# Fitting an antibody Fv to NrdH-redoxin

The target was NrdH-redoxin from Actinomycetota, a small redox protein that supplies electrons to ribonucleotide reductase. The site was a largely helical surface with adjoining loops and strands.

Target sequence: MTTGNDDGVVVYWRPGCVFCAALLTRLRFTKLRYTKVNIWKDPEAAAYVRSVADGNETVPTVTVAGEAMVNPSRKRVLEAVATRAPHLLPE

Starting Fv: VH: QITLKESGPTLVKPTQTLTLTCTFSGFSLSTDYLDVSWIRQPPGKALEWLASIDYDGFTANNPSLKSRLTVTKDTSKNQVVLTMTNMDPVDTATYYCARYEQTPDTPGRMDIWGQGTLVTVSS VL: DIQMTQSPSSLSTSVGDRVTITCRASQDVDILLAWYQQKPGKAPKLLIYAAKNLASGVASRFSGSGSGTDFTFTISSLQPEDVATYFCQQSYDGPMTFGQGTKLEIK

Backbone model:
Amino acid sequence: MTTGNDDGVVVYWRPGCVFCAALLTRLRFTKLRYTKVNIWKDPEAAAYVRSVADGNETVPTVTVAGEAMVNPSRKRVLEAVATRAPHLLPE
Amino acid sequence: QITLKESGPTLVKPTQTLTLTCTFSGFSLSTDYLDVSWIRQPPGKALEWLASIDYDGFTANNPSLKSRLTVTKDTSKNQVVLTMTNMDPVDTATYYCARYEQTPDTPGRMDIWGQGTLVTVSS
Amino acid sequence: DIQMTQSPSSLSTSVGDRVTITCRASQDVDILLAWYQQKPGKAPKLLIYAAKNLASGVASRFSGSGSGTDFTFTISSLQPEDVATYFCQQSYDGPMTFGQGTKLEIK
Repeated sequence: MTTGNDDGVVVYWRPGCVFCAALLTRLRFTKLRYTKVNIWKDPEAAAYVRSVADGNETVPTVTVAGEAMVNPSRKRVLEAVATRAPHLLPE
Repeated sequence: QITLKESGPTLVKPTQTLTLTCTFSGFSLSTDYLDVSWIRQPPGKALEWLASIDYDGFTANNPSLKSRLTVTKDTSKNQVVLTMTNMDPVDTATYYCARYEQTPDTPGRMDIWGQGTLVTVSS
Repeated sequence: DIQMTQSPSSLSTSVGDRVTITCRASQDVDILLAWYQQKPGKAPKLLIYAAKNLASGVASRFSGSGSGTDFTFTISSLQPEDVATYFCQQSYDGPMTFGQGTKLEIK
């Protein structure tokens, strides 16, 4: 298993997703380190998103230390990082 | 009506620090999911993004300019301030401030620009 | 940094002609590409954002298309007031970067 309880931040996205674009732009200002995964080019990632989004490929979906949030705000992502992976917070 | 206007010195000597103020009206930088960006354009050359500050006070600077740039805001005065240290003649350019939107409805929309101010760096 | 390469660098054509300008990104920028018009001594004016969306108050003869790395800007029927420099800009990743511009003239 190459997936699961990462202590990082992963953003699942797809091309043309305006909600993905908005979230990723807002995250850029935070200096938060994260990995982006294009679910249209990664069948395992698409399957994972379906498993946490009620069978849908709903993006953006963000994991923080392996815990998923479907279409979260920047505030919710940062709160999750503060709780589950505080070492990734800037400064 | 939404406006932005750049103000500050038009002539700066090499090694001096440039301070430019962007004064805006018709929107608030505290509640509207907006940022203000600084962009410059040397005569006859392409535009170059310098720095941005968003509604939450987060900032981003062009890494090619590193620690030369500081951007701050004063929400009560509707102002964003750019400070650029160690000016050199190659920094001669027109400096703009512009409004950038970060919403799903308007991703990447930088629709309102100031008129620009030419800053000449010369001894 | 993501480099934006425009083609052509200049173009001279007639009123009523269709104008096409292309922009290529060195990396995938998804849909976060904008097109601007700039006249001498003036600030840039946003025409298109998010690859294809017409900005408020912009004439319908302007359009944009593309995603990823290859983008196209079109003026369906050139008007005299369209003489300007046009350039693209990405806001997807790293520093926002701008194309070098395409000067458009009427012969």

Residues are numbered sequentially along each chain, not by an antibody scheme, and binder residues are labelled heavy or light. The target's site included a mostly nonpolar patch (Trp13, Pro15, Gly16, Cys17, Val18, Phe19, Ala21, Ala22 and Leu24), the loop residue Phe29, and the basic Arg26, Arg28 and Arg74.

All structures and outcomes were computed predictions, not measurements. Each candidate was made from, and compared with, the best design so far, called the template.

## Candidate 1: heavy Y33F + heavy D35E + light L32G

This variant's predicted engagement with the target faded sharply. In the template, heavy Tyr33 lay against Arg26, heavy Asp35 against Phe29, and light Leu32 against Ala21. The substitutions removed a hydroxyl, lengthened an acid and deleted a nonpolar side chain. The candidate could not be placed reliably on the target, and no single change could be blamed.

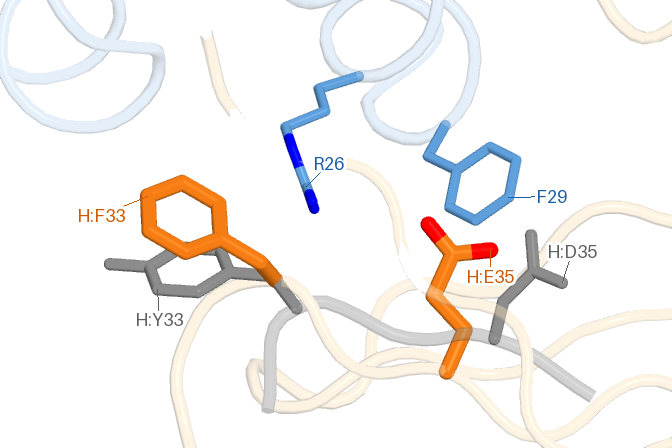
Heavy Y33F and D35E beside Arg26 and Phe29, with old side chains gray, new ones orange and target residues blue. These views use one predicted model apiece and draw its polar contacts as dashes; a bond that most other predictions lack is treated as absent in the text.

## Candidate 2: heavy D56G + light I31T

Adding this pair was expected to make binding much weaker. Heavy Asp56 had formed a salt bridge with Arg74, while light Ile31 only grazed Gly16 and Val18. No dependable binding geometry emerged. Losing the charge pair was a plausible cause, though the light-chain substitution may have contributed.

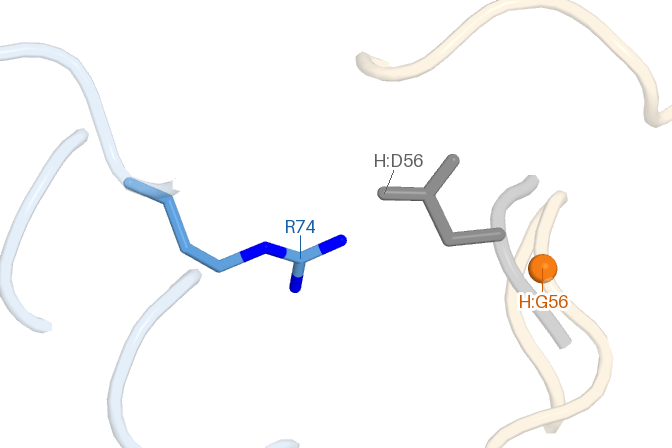
Heavy D56G near target Arg74, with the candidate laid onto the template's pose.

## Candidate 3: heavy D35S + heavy D56N + light S91D

The model said these substitutions greatly weakened the interface. They removed the heavy-chain acids beside Phe29 and Arg74 and put an acid in place of light Ser91, which had made a backbone hydrogen bond to Arg28. Asparagine resembles aspartate in shape but cannot form a salt bridge, so the charge facing Arg74 was again a suspect. With no trustworthy structure, the causes could not be separated. The starting design remained the template.

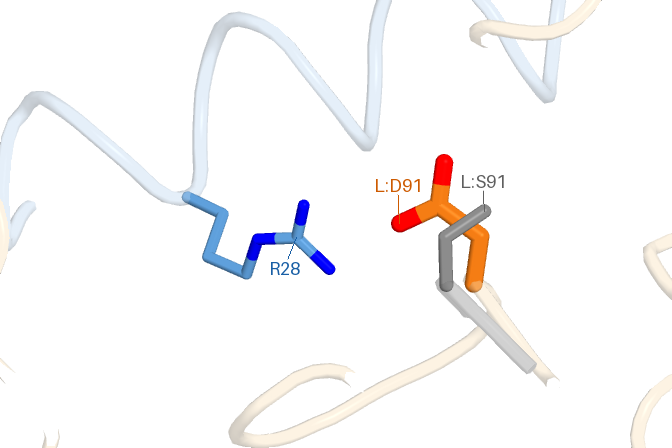
Light S91D near target Arg28, with the candidate superimposed on the template's pose.

## Candidate 4: heavy Q102F + light M96I

Applied to this binder, the pair was predicted to be highly beneficial. Heavy Gln102, in CDR-H3, had rested on Thr25 and Arg26, with a backbone hydrogen bond to the latter. Phenylalanine kept these contacts and also reached Ala22. Light Met96 had merely brushed Arg28, whereas isoleucine settled against Phe29.

The binder also shifted. Arg26 gained salt bridges with heavy Asp35 and Asp54 and traded heavy Tyr33 for heavy Tyr55, while heavy Asp35 and Ser52 left Phe29. Better nonpolar packing probably helped, but neither substitution could be credited alone. Both were carried forward in the new template.

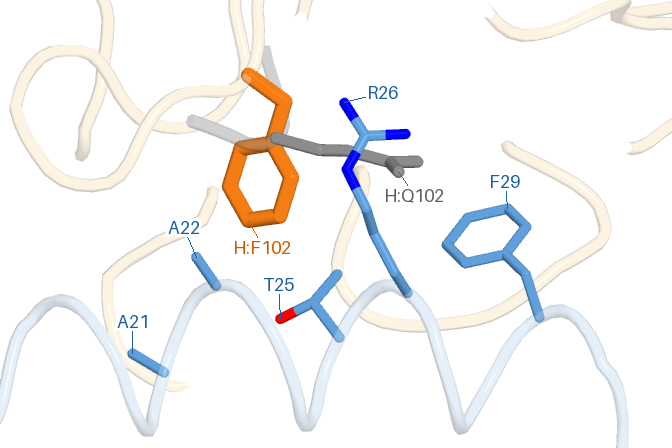
Heavy Q102F among target Ala21, Ala22, Thr25, Arg26 and Phe29.

## Candidate 5: heavy P104L

The P104L variant's modelled engagement with the target fell steeply. Heavy Pro104 had nestled against Val18, Phe19 and Ala22, and with leucine the model found no convincing arrangement. Since leucine is also nonpolar, the loss suggested that proline's compact ring, or its restraint on the CDR-H3 backbone, mattered here.

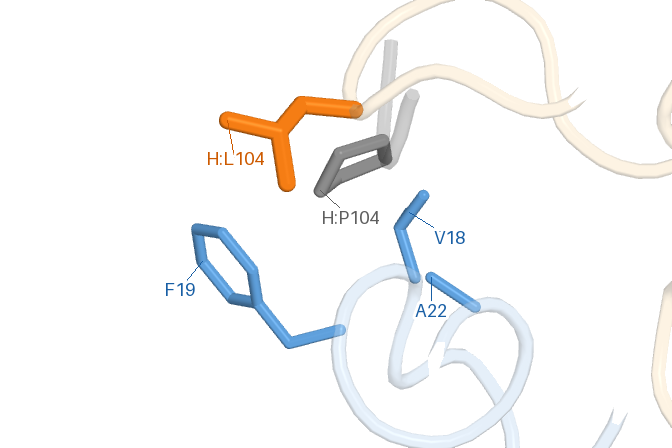
Heavy P104L beside target Val18, Phe19 and Ala22.

## Candidate 6: heavy A60Y

Adding A60Y was expected to make binding weaker. Heavy Ala60 had no consistent contact with the target, while tyrosine reached Phe29. Elsewhere, heavy Asp54 gained packing against Arg74, and heavy Pro104 lost Ala22. The larger side chain may have disturbed how this template sat, a reminder that a new contact need not be a net gain. The template was unchanged.

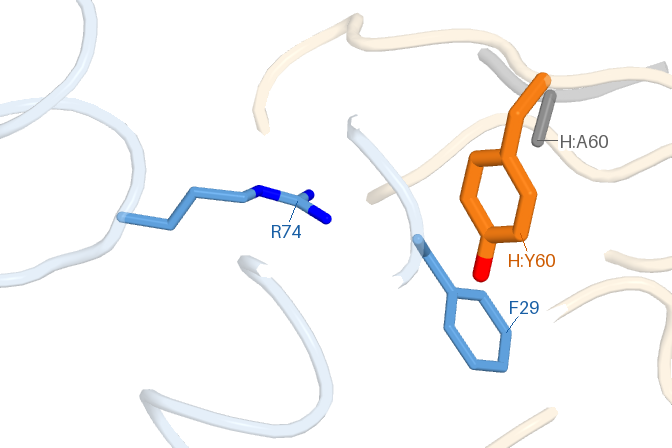
Heavy A60Y with target Phe29 and Arg74.

## Candidate 7: heavy D56W + heavy F102Y + light G94I

The model indicated that this combination severely weakened the interface. Tryptophan replaced the acid paired with Arg74, and tyrosine added a hydroxyl to the ring lying on Ala22, Thr25 and Arg26. Isoleucine added bulk at light Gly94, which had made a backbone hydrogen bond to target Lys31. The resulting complex was too uncertain to read, so lost charge, crowding and backbone strain all remained possible causes.

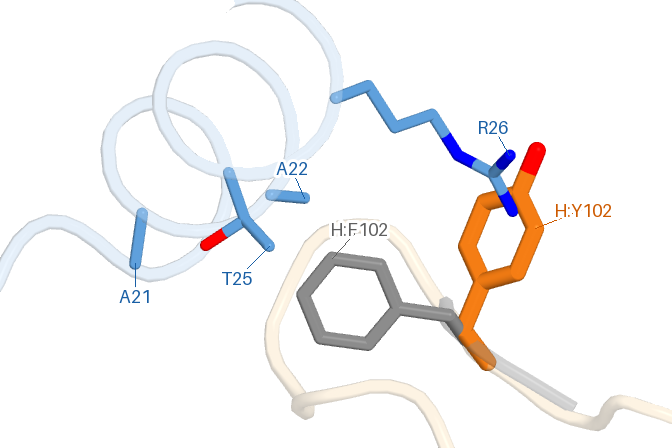
Heavy F102Y near target Ala21, Ala22, Thr25 and Arg26, with the candidate laid onto the template's pose.

## Candidate 8: heavy D54E + heavy F58E + light A51M

These substitutions were predicted to be highly detrimental to binding. Heavy Asp54 had formed salt bridges with Arg26 and Arg74, heavy Phe58 had covered Phe29, Thr30 and Arg74, and light Ala51 had no stable contact. No reliable placement was found. Exchanging an aromatic packing surface for a carboxylate seemed especially costly, although that change was not isolated. Candidate 4 stayed the template.

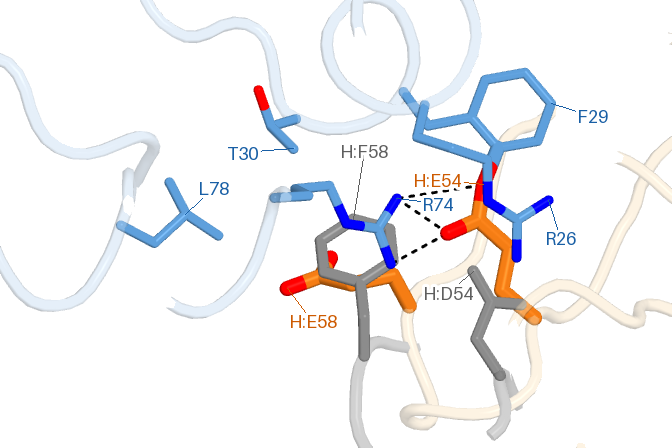
Heavy D54E and F58E with target Arg26, Phe29, Thr30, Arg74 and Leu78.

## Candidate 9: heavy D35E + heavy A60Y + light I31F

This variant's predicted engagement with the target intensified. Light Ile31 had made no lasting contact, but phenylalanine spread across Gly16, Cys17, Val18 and Ala21, a surface suited to a flat nonpolar ring. Heavy Glu35 lay against Phe29 instead of pairing with Arg26, and heavy Tyr60 reached Arg28 and Phe29.

The binder shifted again. Light Asp30 met Pro15 and hydrogen-bonded to the backbone of Gly16, heavy Phe102 exchanged Thr25 for Ala21, and heavy Asp54 and Tyr55 released Arg26. Heavy A60Y had been unfavorable alone, so the gain presumably came from its partners or from the combination. This candidate became the template.

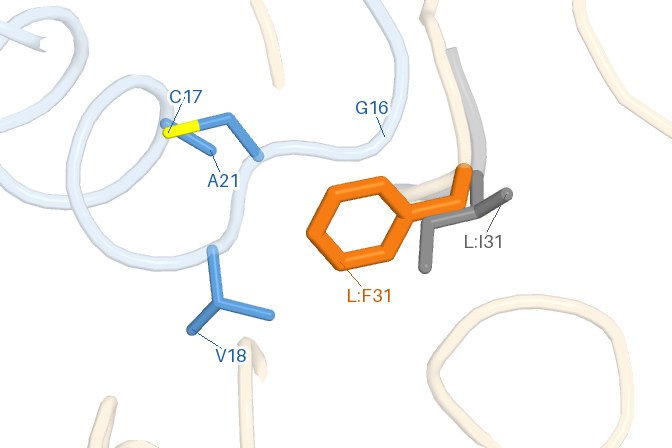
Light I31F beside target Gly16, Cys17, Val18 and Ala21, with the earlier binder laid onto the candidate's pose.

## Candidate 10: light Y92L

Adding Y92L was expected to make little difference to binding. Light Tyr92 had only skimmed Trp13, Leu24, Thr25, Arg28 and Lys36, and leucine kept glancing contact with Thr25 and Arg28. The tyrosine apparently contributed little that leucine could not. The template was kept.

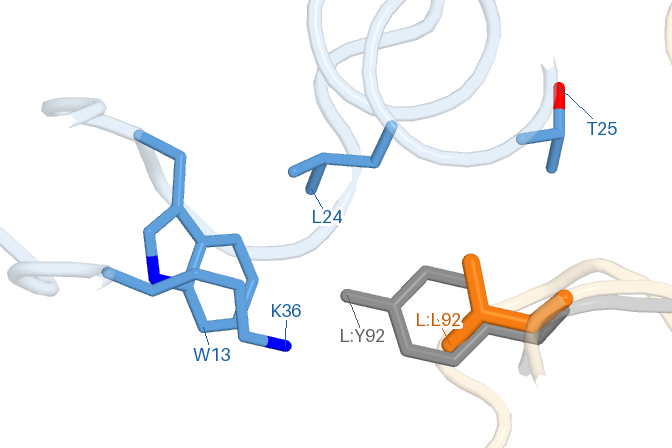
Light Y92L with target Trp13, Leu24, Thr25 and Lys36.

## Candidate 11: heavy T103V

According to the model, T103V greatly weakened the interface. Threonine and valine both just grazed Val18. The candidate even gained contacts: light Leu32 met Ala21, while Arg28 made a backbone hydrogen bond with light Tyr92 and a salt bridge with light Asp93. The contacts did not explain the result, and threonine was retained.

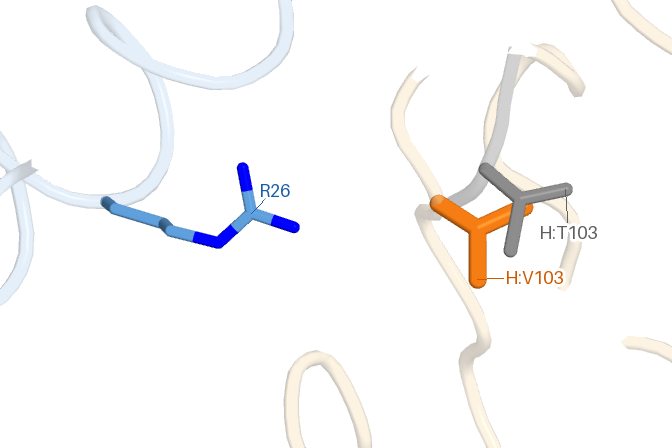
Heavy T103V with target Arg26.

## Candidate 12: light F31V

Applied to this template, F31V was predicted to be very harmful to binding. Light Phe31 had covered Gly16, Cys17, Val18 and Ala21, and with valine the binder had no well-defined position. This lone substitution showed that the model depended on the phenylalanine, probably because a short, branched side chain could not span the patch.

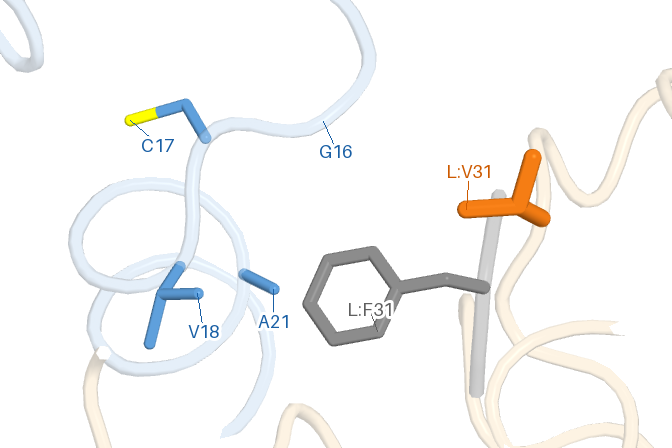
Light F31V beside target Gly16, Cys17, Val18 and Ala21.

## Candidate 13: light Y92W

The Y92W variant's computed engagement with the target grew stronger. Where light Tyr92 had made only marginal contact, tryptophan packed against Trp13, Ala21 and Leu24. Together with the neutral leucine result, this suggested that the broad indole filled a nonpolar space that neither smaller residue occupied well. The candidate became the template.

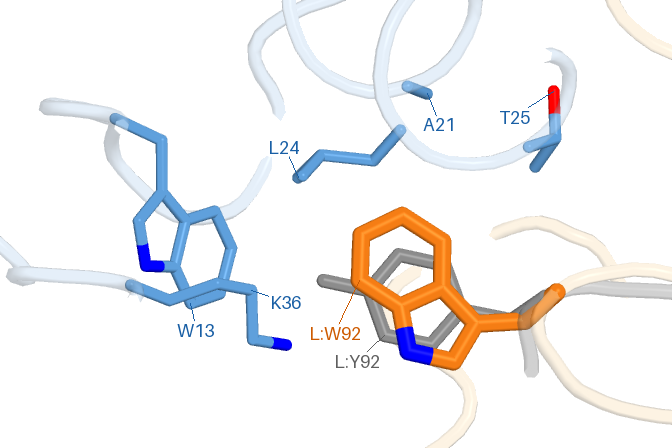
Light Y92W among target Trp13, Ala21, Leu24, Thr25 and Lys36.

## Candidate 14: light F31V

Adding F31V, now alongside light Trp92, was expected to make binding much weaker. Light Phe31 had lain on Gly16, Val18 and Ala21, whereas valine made no persistent contact. Heavy Phe102 regained Thr25, which did not compensate. This supported the idea that the position needed reach, and phenylalanine stayed.

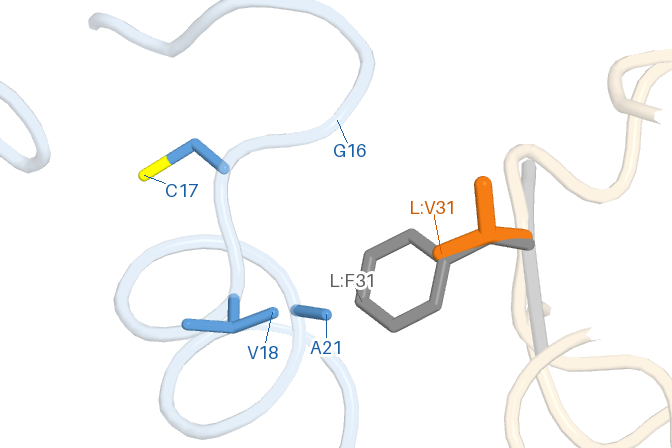
Light F31V with target Gly16, Cys17, Val18 and Ala21.

## Candidate 15: heavy Y60L

The model said Y60L left the interface about as strong as before. Heavy Tyr60 had rested on Phe29, and leucine touched both Arg28 and Phe29. Heavy Tyr55 gained a hydrogen bond to Arg74, and heavy Thr59 a backbone hydrogen bond to Lys31. An aromatic ring seemed unnecessary here, but the substitution was not carried forward.

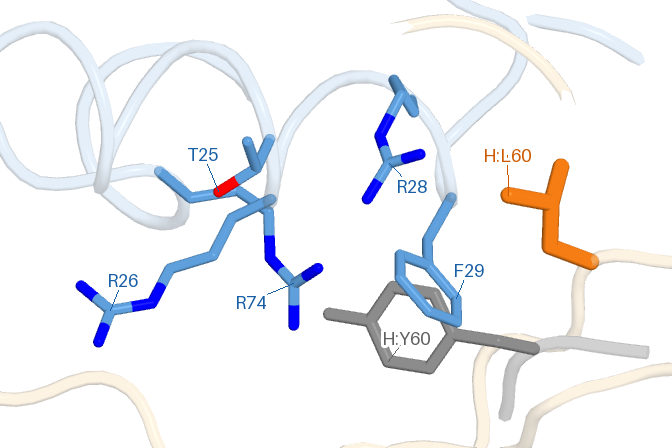
Heavy Y60L with target Thr25, Arg26, Arg28, Phe29 and Arg74.

## The final design

Candidate 13 was best overall, with far better predicted binding than the starting design. It carried heavy D35E + A60Y + Q102F and light I31F + Y92W + M96I, and its interface was modelled with confidence.

Final Fv: VH: QITLKESGPTLVKPTQTLTLTCTFSGFSLSTDYLEVSWIRQPPGKALEWLASIDYDGFTYNNPSLKSRLTVTKDTSKNQVVLTMTNMDPVDTATYYCARYEFTPDTPGRMDIWGQGTLVTVSS VL: DIQMTQSPSSLSTSVGDRVTITCRASQDVDFLLAWYQQKPGKAPKLLIYAAKNLASGVASRFSGSGSGTDFTFTISSLQPEDVATYFCQQSWDGPITFGQGTKLEIK

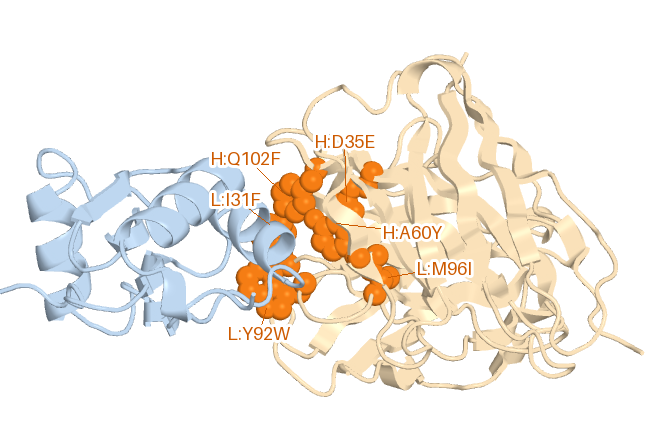
The whole final complex, with the target pale blue, the binder pale orange and side chains that differ from the start as orange spheres.

## What this target wants from a binder

The predictions favored large aromatics on the target's nonpolar patch. The clearest cases were light Phe31, over Gly16, Val18 and Ala21, and light Trp92, against Trp13, Ala21 and Leu24. Heavy Phe102 covered Ala21 and Ala22, though its effect was never isolated, and compact heavy Pro104 met Phe19.

Elsewhere, the favored designs paired the acids heavy Asp54 and Asp56 with Arg74 and set heavy Phe58 against Phe29, Thr30 and Arg74. Tyrosine and leucine served about equally at heavy position 60. Hydrogen bonds involving backbone atoms linked light Asp30 to Gly16, heavy Phe102 to Arg26, and light Gly94 to Arg28.

The predictions argued against valine at light 31 or heavy 103, and against leucine at heavy 104. Every candidate that replaced heavy Asp54, Asp56 or Phe58 also fared far worse, although always with other substitutions present. Extra contacts alone did not ensure better predicted binding, so added bulk had to be judged on the template that carried it.